The starting design was a helical minibinder of 63 residues that lay across the strands of a phage tail protein from Enterobacterales. All structures and binding outcomes described here were predicted computationally, and none was measured in an assay.

The starting design had the sequence: DEERRGFYRKARRLKRLHARRENLTPAERAEFDRLAEELLAYVEEHGEKIFPPKFLRKILAER

The target, possibly a single domain of the full protein, had the sequence: MTQLSELTAYIQHHLPPRANTRFYSEMDNITLRRAAKSLGNGCRRIQVRQYDAVLTWEAWPYRLANPDLLFAIIDSWLTTHANGLRDELELAGPGIDVDVDDQGSAWLQITLPLADPITLVEDMRGEIPYGNQRYRLDAADIWVAEHCTIHPGADDDQG

The predicted pose of the binder on its target:
């Protein structure tokens, strides 16, 4: 499971339903960084996947839900659940863009640098030849939820 | 949905390039110019359907 997937689920869980309308997240500006580290027991990190977690609300209901709630939820996740790679890589804090309309909603976007390790496990039947051994990815977590989106009934207003 | 989300991704890329505009490589300058032209055309074509963020309107106006 990626840091983005975990953050997305955390936000979805803690926001009131009215603020979850038109919310989606995505990875942007993905880069790979070689960062080898032995983890013991035949496990090793070989790379770090660094990216911008982009969290978008196309219609945040600012008269019904205080955006400070969202900011506090994100800080709660960063403090309690985020992995140590933000600190290890000295990643920047969140960037915020807001545009309000006259109809009581706002386009809101948060860009938060995150990173996930790419970790290998020794496995004689693994698909990855690395050095003189074979490995598999150390992931029950499959990187398939990069564009996690919540649309509880508003999904196609824009087309 | 993917087209609209693509618009916002390109706008975000343009913003990042603009923030470093005094230090862009020649390739990055070419990318900036291409993105700016593309986004401006898209806003002109889809203006009532797309809410261009304030940062984008500022950057495009500076051209």
């Amino acid at each position: 499971m990626t840091q983005l997937s975990e953050l997305t689920a955390y936000i979805q869980h803690h926001l009131p339903p009215r603020a979850n309308t038109r919310f989606y997240s995505e990875m942007d500006n993905i880069t790979l960084r070689r960062a080898a580290k032995s983890l013991g027991n035949g496990c090793r990190r070989i790379q770090v996947r660094q990216y911008d977690a982009v969290l978008t609300w196309e219609a945040w209901p600012y008269r019904l839900a205080n955006p400070d709630l969202l900011f506090a939820i994100i800080d709660s996740w960063l403090t309690t659940h985020a992995n140590g790679l933000r600190d290890e890589l000295e990643l920047a804090g969140p960037g915020i863009d807001v545009d309000v309309d006259d109809q009581g909603s706002a386009w809101l976007q948060i860009t938060l640098p995150l990173a996930d390790p790419i970790t290998l496990v020794e496995d004689m039947r693994g698909e990855i030849p690395y050095g003189n051994q074979r490995y598999r990815l150390d992931a029950a977590d499959i990187w398939v939820a990069e564009h996690c989106t919540i649309h509880p009934g508003a999904d196609d207003d824009q087309g | 949905d993917e087209e609209r989300r693509g618009f916002y991704r390109k706008a975000r890329r343009l913003k990042r390039l603009h923030a470093r505009r005094e230090n862009l490589t020649p390739a990055e300058r070419a990318e900036f110019d291409r993105l700016a032209e593309e986004l401006l055309a898209y806003v002109e074509e889809h203006g009532e359907k797309i809410f261009p963020p304030k940062f984008l309107r500022k950057i495009l106006a500076e051209r």

The binder's first helix presented a row of basic side chains to a largely acidic surface. Salt bridges joined binder R4 to target E58, R9 to target E26, R12 to target E26 and D28, K15 to target D97, and R16 to target D28. On the same helix, R5 rested against target Y24 and Y8 against target W107. A second patch, formed by binder F51 and P53 in a loop and K54 and F55 in the third helix, covered target D97, D99 and W107. Each trial introduced mutations into the best binder found so far, termed the baseline, and was judged against it.

In trial 1, R4S+P53A was predicted to be an affinity-reducing change. Binder R4 had paired with E58 in a target loop, and the ring of binder P53 had lain against target W107, but the variant could not be placed reliably on the target. Serine lacks the reach and charge of arginine, while alanine offers less surface and rigidity than proline, so either mutation could have been responsible. Neither was kept.

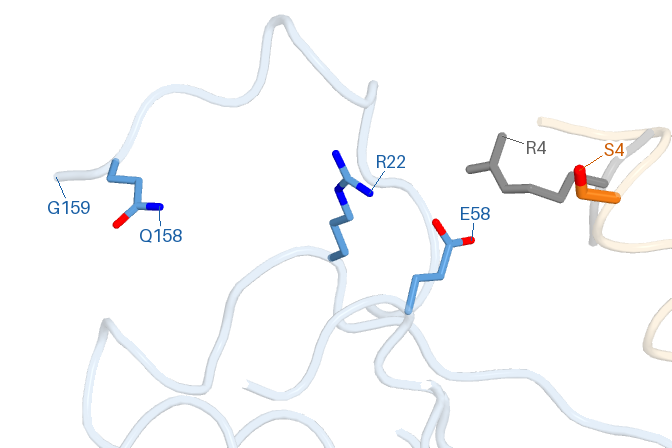
R4S is shown near target R22 and E58, with the old side chain in gray, the new one in orange and target residues in blue. In every panel, a dashed line is a polar contact in that particular model; the text follows the consensus of the predictions, so the two can differ.

In trial 2, modelled engagement of the target by the L14I+F55Y variant persisted essentially unchanged. Binder position 14, in the first helix, made no consistent contact as either leucine or isoleucine. At binder position 55, tyrosine stayed against target D97 but gave up the contact that phenylalanine had made with target W107, which suggested that this contact was dispensable. The starting design remained the baseline.

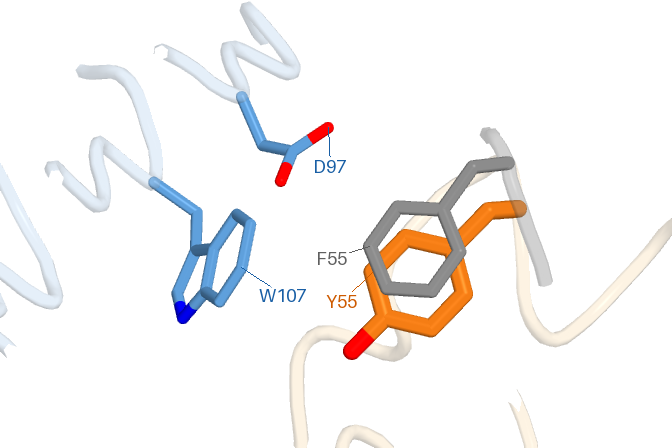
F55Y is shown with target D97 and W107.

The R16Y variant's engagement with the target, in trial 3, was expected to remain about steady. The arginine, on the first helix, had formed a salt bridge with target D28 and touched target N29, whereas tyrosine found no lasting partner. Elsewhere, binder Y8 gained a contact with target E58. Either the lost bridge contributed little or the new contact offset it. The mutation was not adopted.

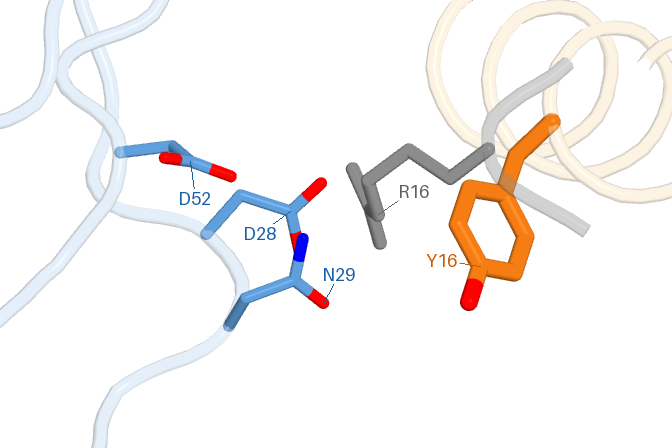
R16Y is shown with target D28, N29 and D52.

When the binder carried F51H+F55Y in trial 4, its predicted affinity for the target rose. In the binder loop, F51 had simply leaned on target D99; histidine kept that contact, added a hydrogen bond to D99 and also reached target W107. Binder Y55 again touched target D97 but not W107. An imidazole ring can donate a hydrogen bond while still offering a flat face, which plausibly suited an aspartate lying beside a tryptophan. F55Y had been part of a neutral pair in trial 2, but F51H was not tested alone, so the gain could be assigned only to the combination. Both mutations entered the baseline.

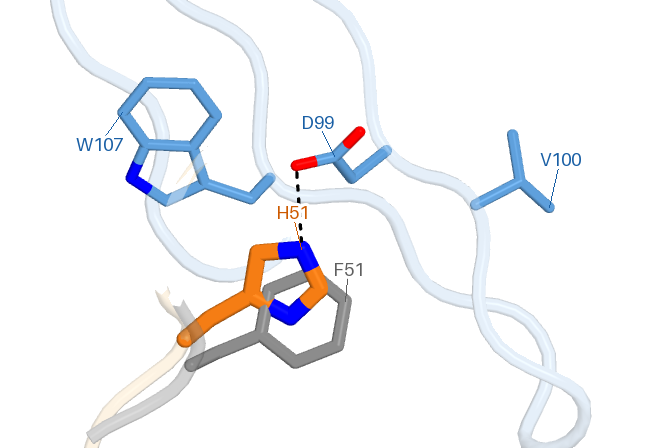
F51H is shown with target D99, V100 and W107.

In trial 5, R12K+R16Y was computed to be a strongly affinity-reducing change. Binder R12 had spanned target E26 and D28 while lying over target V54, and binder R16 had also paired with D28. No dependable bound arrangement emerged for the variant. The earlier tolerance of R16Y cast suspicion on the lysine, or on altering both partners of target D28 together, but the trial could not distinguish these readings.

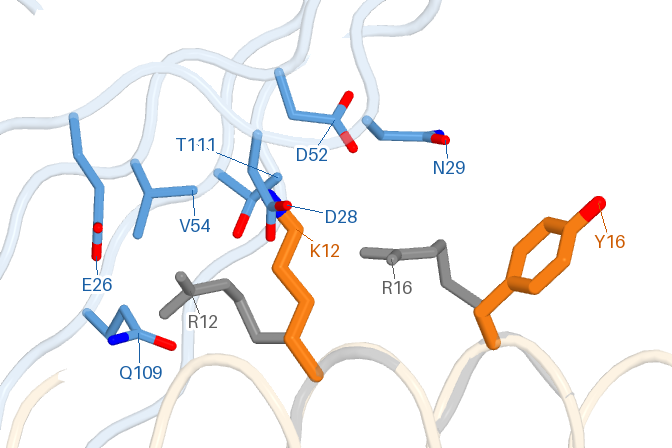
R12K+R16Y is overlaid on the baseline pose, with target residues including E26, D28, N29 and V54.

In trial 6, predicted engagement of the target by the R4F variant waned sharply. Although binder R4 sat near the like charge of target R22, it had both lain along target E58 and formed a salt bridge with it. With phenylalanine, the binder's position became uncertain. Any relief of repulsion was apparently outweighed by placing a bulky, nonpolar ring among charged loop residues.

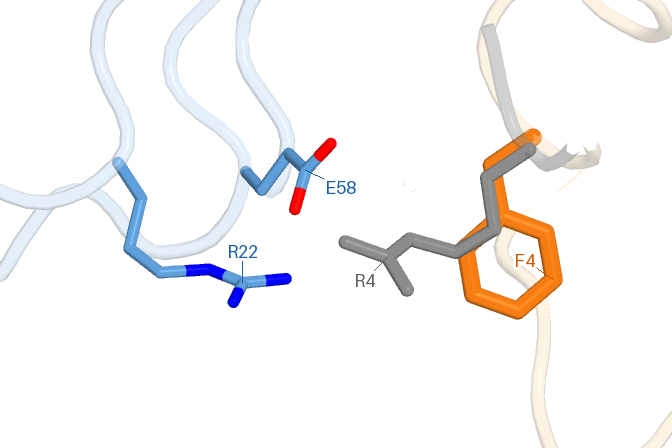
R4F is shown with target R22 and E58.

The R4D variant's engagement with the target, in trial 7, was expected to fade. Aspartate put a short, negative side chain where arginine had paired with target E58, and the complex was left poorly defined. The nearby target R22 evidently offered no adequate substitute partner. Together with the phenylalanine result, this suggested that the position favored a long, positive side chain.

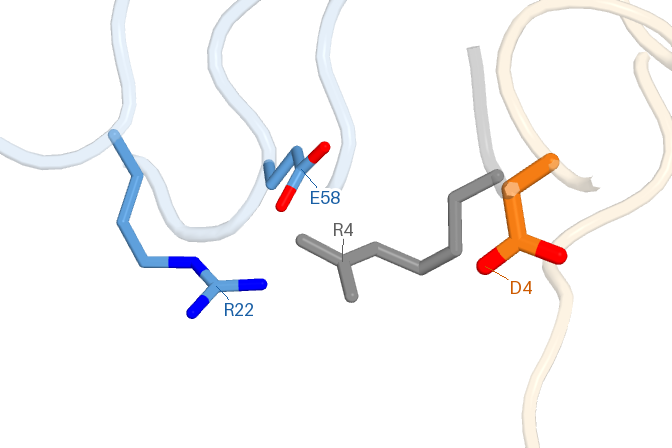
R4D is shown with target R22 and E58.

With Y8L+K54H in trial 8, the binder's computed affinity for the target fell steeply. Binder Y8 had rested on target W107, while binder K54 had touched target D99 and made a backbone hydrogen bond with it. The variant had no trustworthy placement. Leucine may have matched the tryptophan less well than an aromatic ring did, and histidine may have fitted poorly at the start of the third helix, but the two effects were not separable.

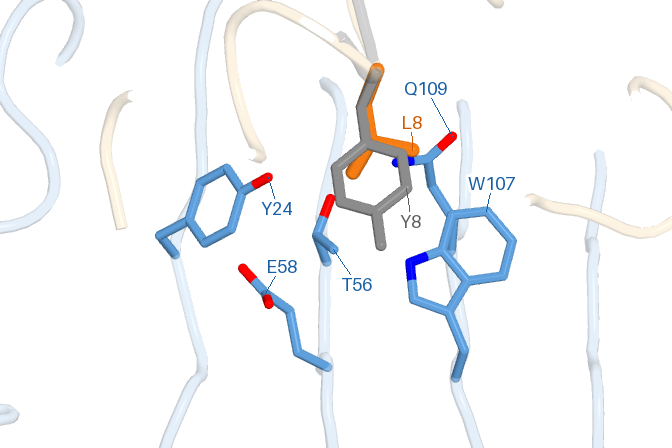
Y8L is overlaid on the baseline pose, with target residues including Y24, E58 and W107.

In trial 9, R16T+Y55R was modelled as an affinity-reducing change. Binder T16 lost the arginine's contacts with target D28 and N29, while binder R55 formed a salt bridge with target D97, which tyrosine had merely touched. The binder also shifted, bringing its Y8 against target E58 and its H51 against target D101. In the process, H51 lost its hydrogen bond to target D99 and its contact with target W107. The new salt bridge thus seemed not to compensate for the interactions given up, and the baseline was retained.

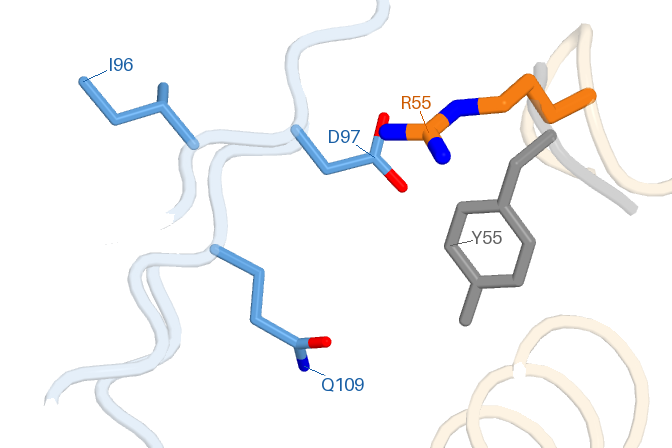
Y55R is shown with target I96, D97 and Q109.

In trial 10, computed engagement of the target by the R5P+H51P variant weakened greatly. The mutations removed the binder side chains that had met target Y24 (R5) and target D99 and W107 (H51), and no clear binding mode remained. Proline lacks a backbone amide hydrogen and restricts the chain, so it could also have distorted the first helix or the loop. The loss could not be traced to one site.

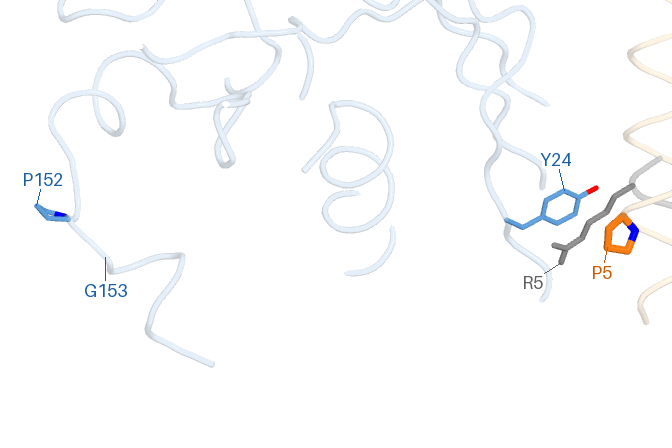
R5P is shown with target Y24, P152 and G153.

The K54D variant's engagement with the target, in trial 11, was predicted to diminish. Binder K54 had lain against target D99 and shared a backbone hydrogen bond with it, whereas the variant could not be positioned with confidence. A backbone bond can in principle survive a change of side chain, so the likelier difficulty was a new carboxylate beside an acidic target strand.

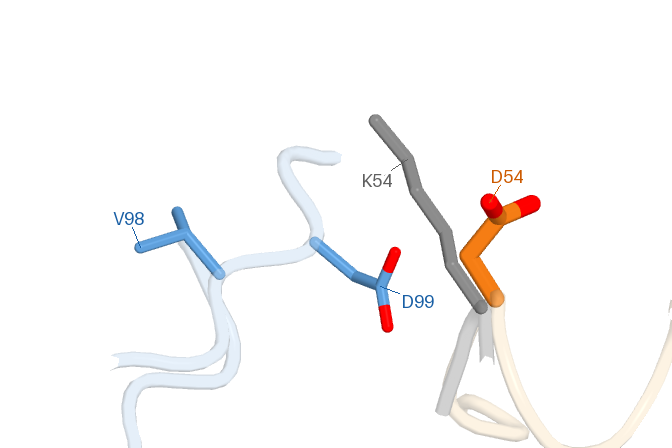
K54D is shown with target V98 and D99.

When the binder carried R16M in trial 12, its modelled affinity for the target held roughly steady. Methionine preserved neither the salt bridge to target D28 nor the contact with target N29, and nothing was gained elsewhere. This agreed with trial 3 and implied that the bridge from binder R16 added little, as is common for ion pairs exposed to water. The baseline kept its arginine.

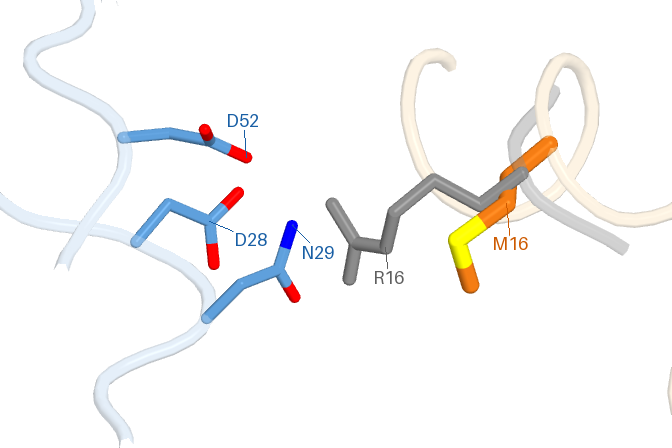
R16M is shown with target D28, N29 and D52.

In trial 13, K15Y was predicted to be a severely affinity-reducing change. Binder K15 had reached from the first helix to form a salt bridge with target D97, and with tyrosine in its place the binder had no well-defined position. Loss of the charge, the bulk of the ring or both probably accounted for the result. Adjacent basic residues could therefore differ greatly in their tolerance of the same replacement.

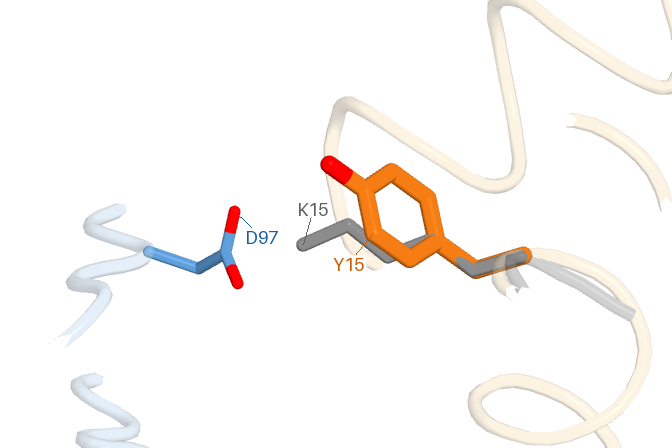
K15Y is overlaid on the baseline pose, with target D97.

In trial 14, modelled engagement of the target by the R9N+R16Y variant dropped sharply. Binder R9 had run alongside target E26 in a salt bridge, and binder R16 had paired with target D28; the variant yielded no reliable complex. Because position 16 had tolerated single mutations, the shorter, neutral asparagine was the more probable cause, although a cumulative loss of positive charge could not be excluded.

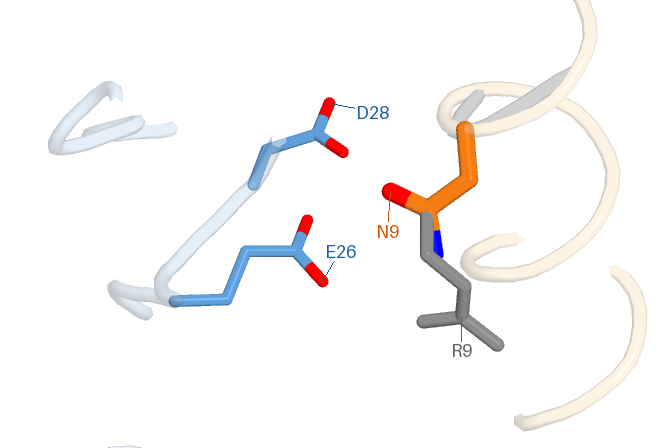
R9N is overlaid on the baseline pose, with target E26 and D28.

The R5V variant's engagement with the target, in trial 15, was expected to fade drastically. Binder R5 had made no salt bridge, lying instead against the ring of target Y24, yet its replacement left the bound orientation unresolved. Arginine can cover an aromatic ring with its long chain and flat guanidinium group. Valine was probably too short to do so, and its branched shape is also less favorable in a helix.

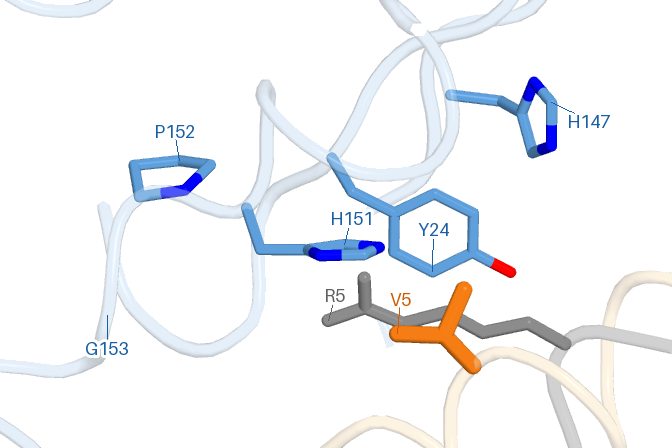
R5V is shown with target residues including Y24, H151 and P152.

With R5E+P53N in trial 16, the binder's predicted affinity for the target fell by a wide margin. Both binder residues had met aromatic partners, R5 at target Y24 and P53 at target W107, and the variant found no convincing fit. Glutamate brought negative charge toward an acidic surface, while asparagine replaced a rigid, nonpolar ring with a polar group. Given the sensitivity of position 5, the result established little about P53 itself.

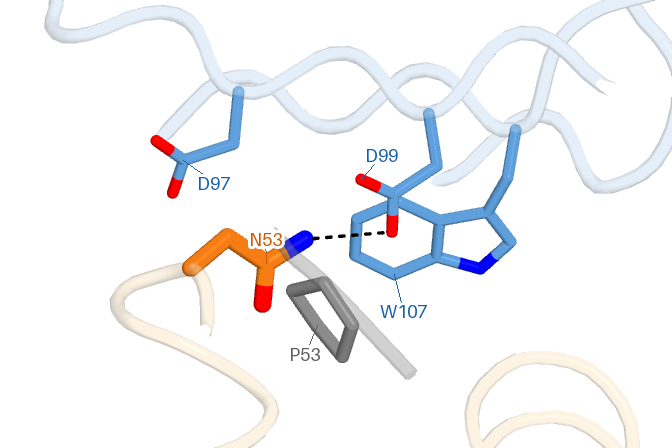
P53N is shown with target D97, D99 and W107.

In trial 17, R4P+K15L was computed to be a strongly affinity-reducing change. The first helix lost the side chains that had bridged to target E58 and D97, and its placement became indeterminate. Both binder positions had already proved sensitive individually, so both mutations may have contributed, with proline perhaps also unsettling the helix. The baseline was still the design from trial 4.

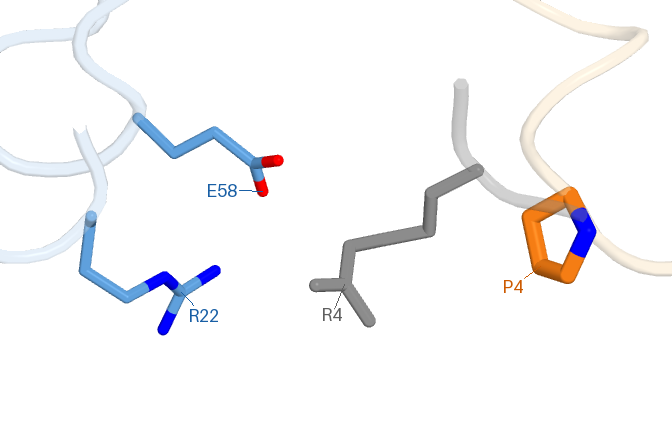
R4P is overlaid on the baseline pose, with target R22 and E58.

In trial 18, predicted engagement of the target by the P52I variant intensified greatly. This binder loop residue only grazed target D99, whether as proline or as isoleucine, so the contacts did not explain the gain. One untested possibility was that releasing the proline's backbone constraint let the flanking binder residues, H51 and P53, settle more comfortably. P52I was carried into the baseline.

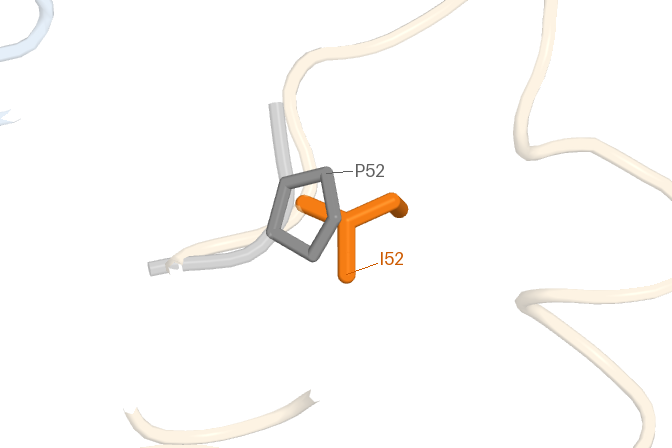
P52I is shown without target residues, none being close enough to draw.

The R12T variant's engagement with the target, in trial 19, was expected to stay much the same. Binder R12 had formed salt bridges with target E26 and D28 and covered target V54. Threonine exchanged these for a hydrogen bond to target Q109, while binder Y8 gained a contact with target E58. The arginine's bridges thus appeared replaceable in this background, and the loss in trial 5 may have reflected lysine specifically, its pairing with R16Y or the earlier loop sequence. R12T was not adopted.

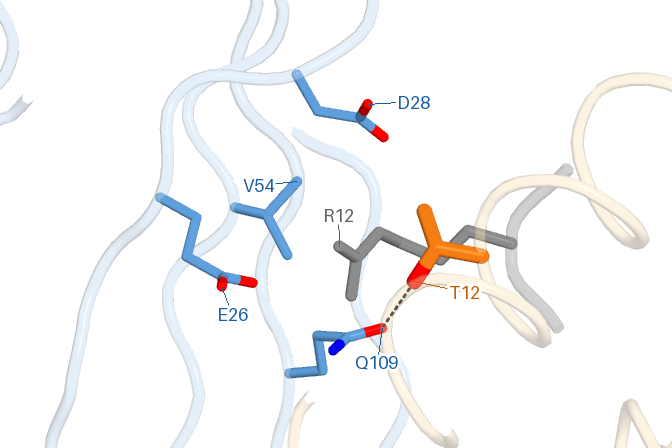
R12T is shown with target E26, D28, V54 and Q109.

The best design overall was that of trial 18, which differed from the start by F51H+P52I+F55Y. It was predicted to bind far better than the starting design, and its interface was modelled with confidence.

Its sequence was: DEERRGFYRKARRLKRLHARRENLTPAERAEFDRLAEELLAYVEEHGEKIHIPKYLRKILAER

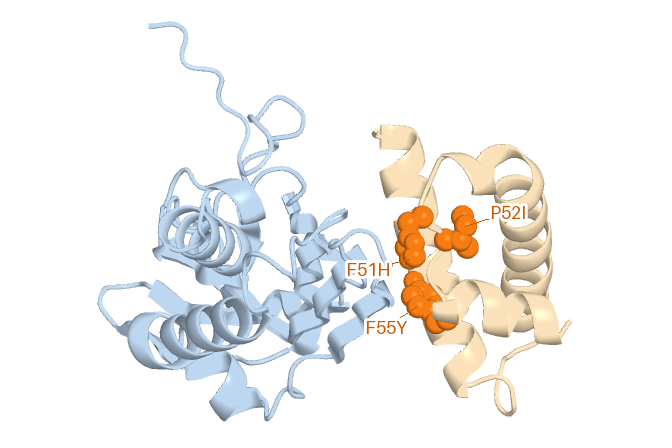
The whole final complex is shown with the target in pale blue, the binder in pale orange and the side chains changed by F51H+P52I+F55Y as orange spheres.

Taken together, the predictions favored a binder that met this acidic surface with long, basic side chains on its first helix. Single mutations gave the clearest support to binder R4 opposite target E58, binder K15 opposite target D97, and binder R5 against target Y24. Paired mutations suggested, less firmly, keeping binder R9 for target E26, and an aromatic Y8 and a compact P53 for target W107. Not every salt bridge was needed, since binder position 16 accepted tyrosine or methionine and position 12 accepted threonine, although none of these brought a gain.

In the binder's loop and third helix, the predictions favored a ring able to hydrogen-bond with target D99 at position 51, accompanied by tyrosine at 55, with isoleucine in place of proline at 52 and lysine retained at 54. They disfavored acidic residues at binder positions 4 and 54, and uncharged replacements at 4, 5 and 15. They also argued for caution in altering position 16 together with 9 or 12, and in adding a salt bridge where it came at the expense of the loop's fit against target D99 and W107.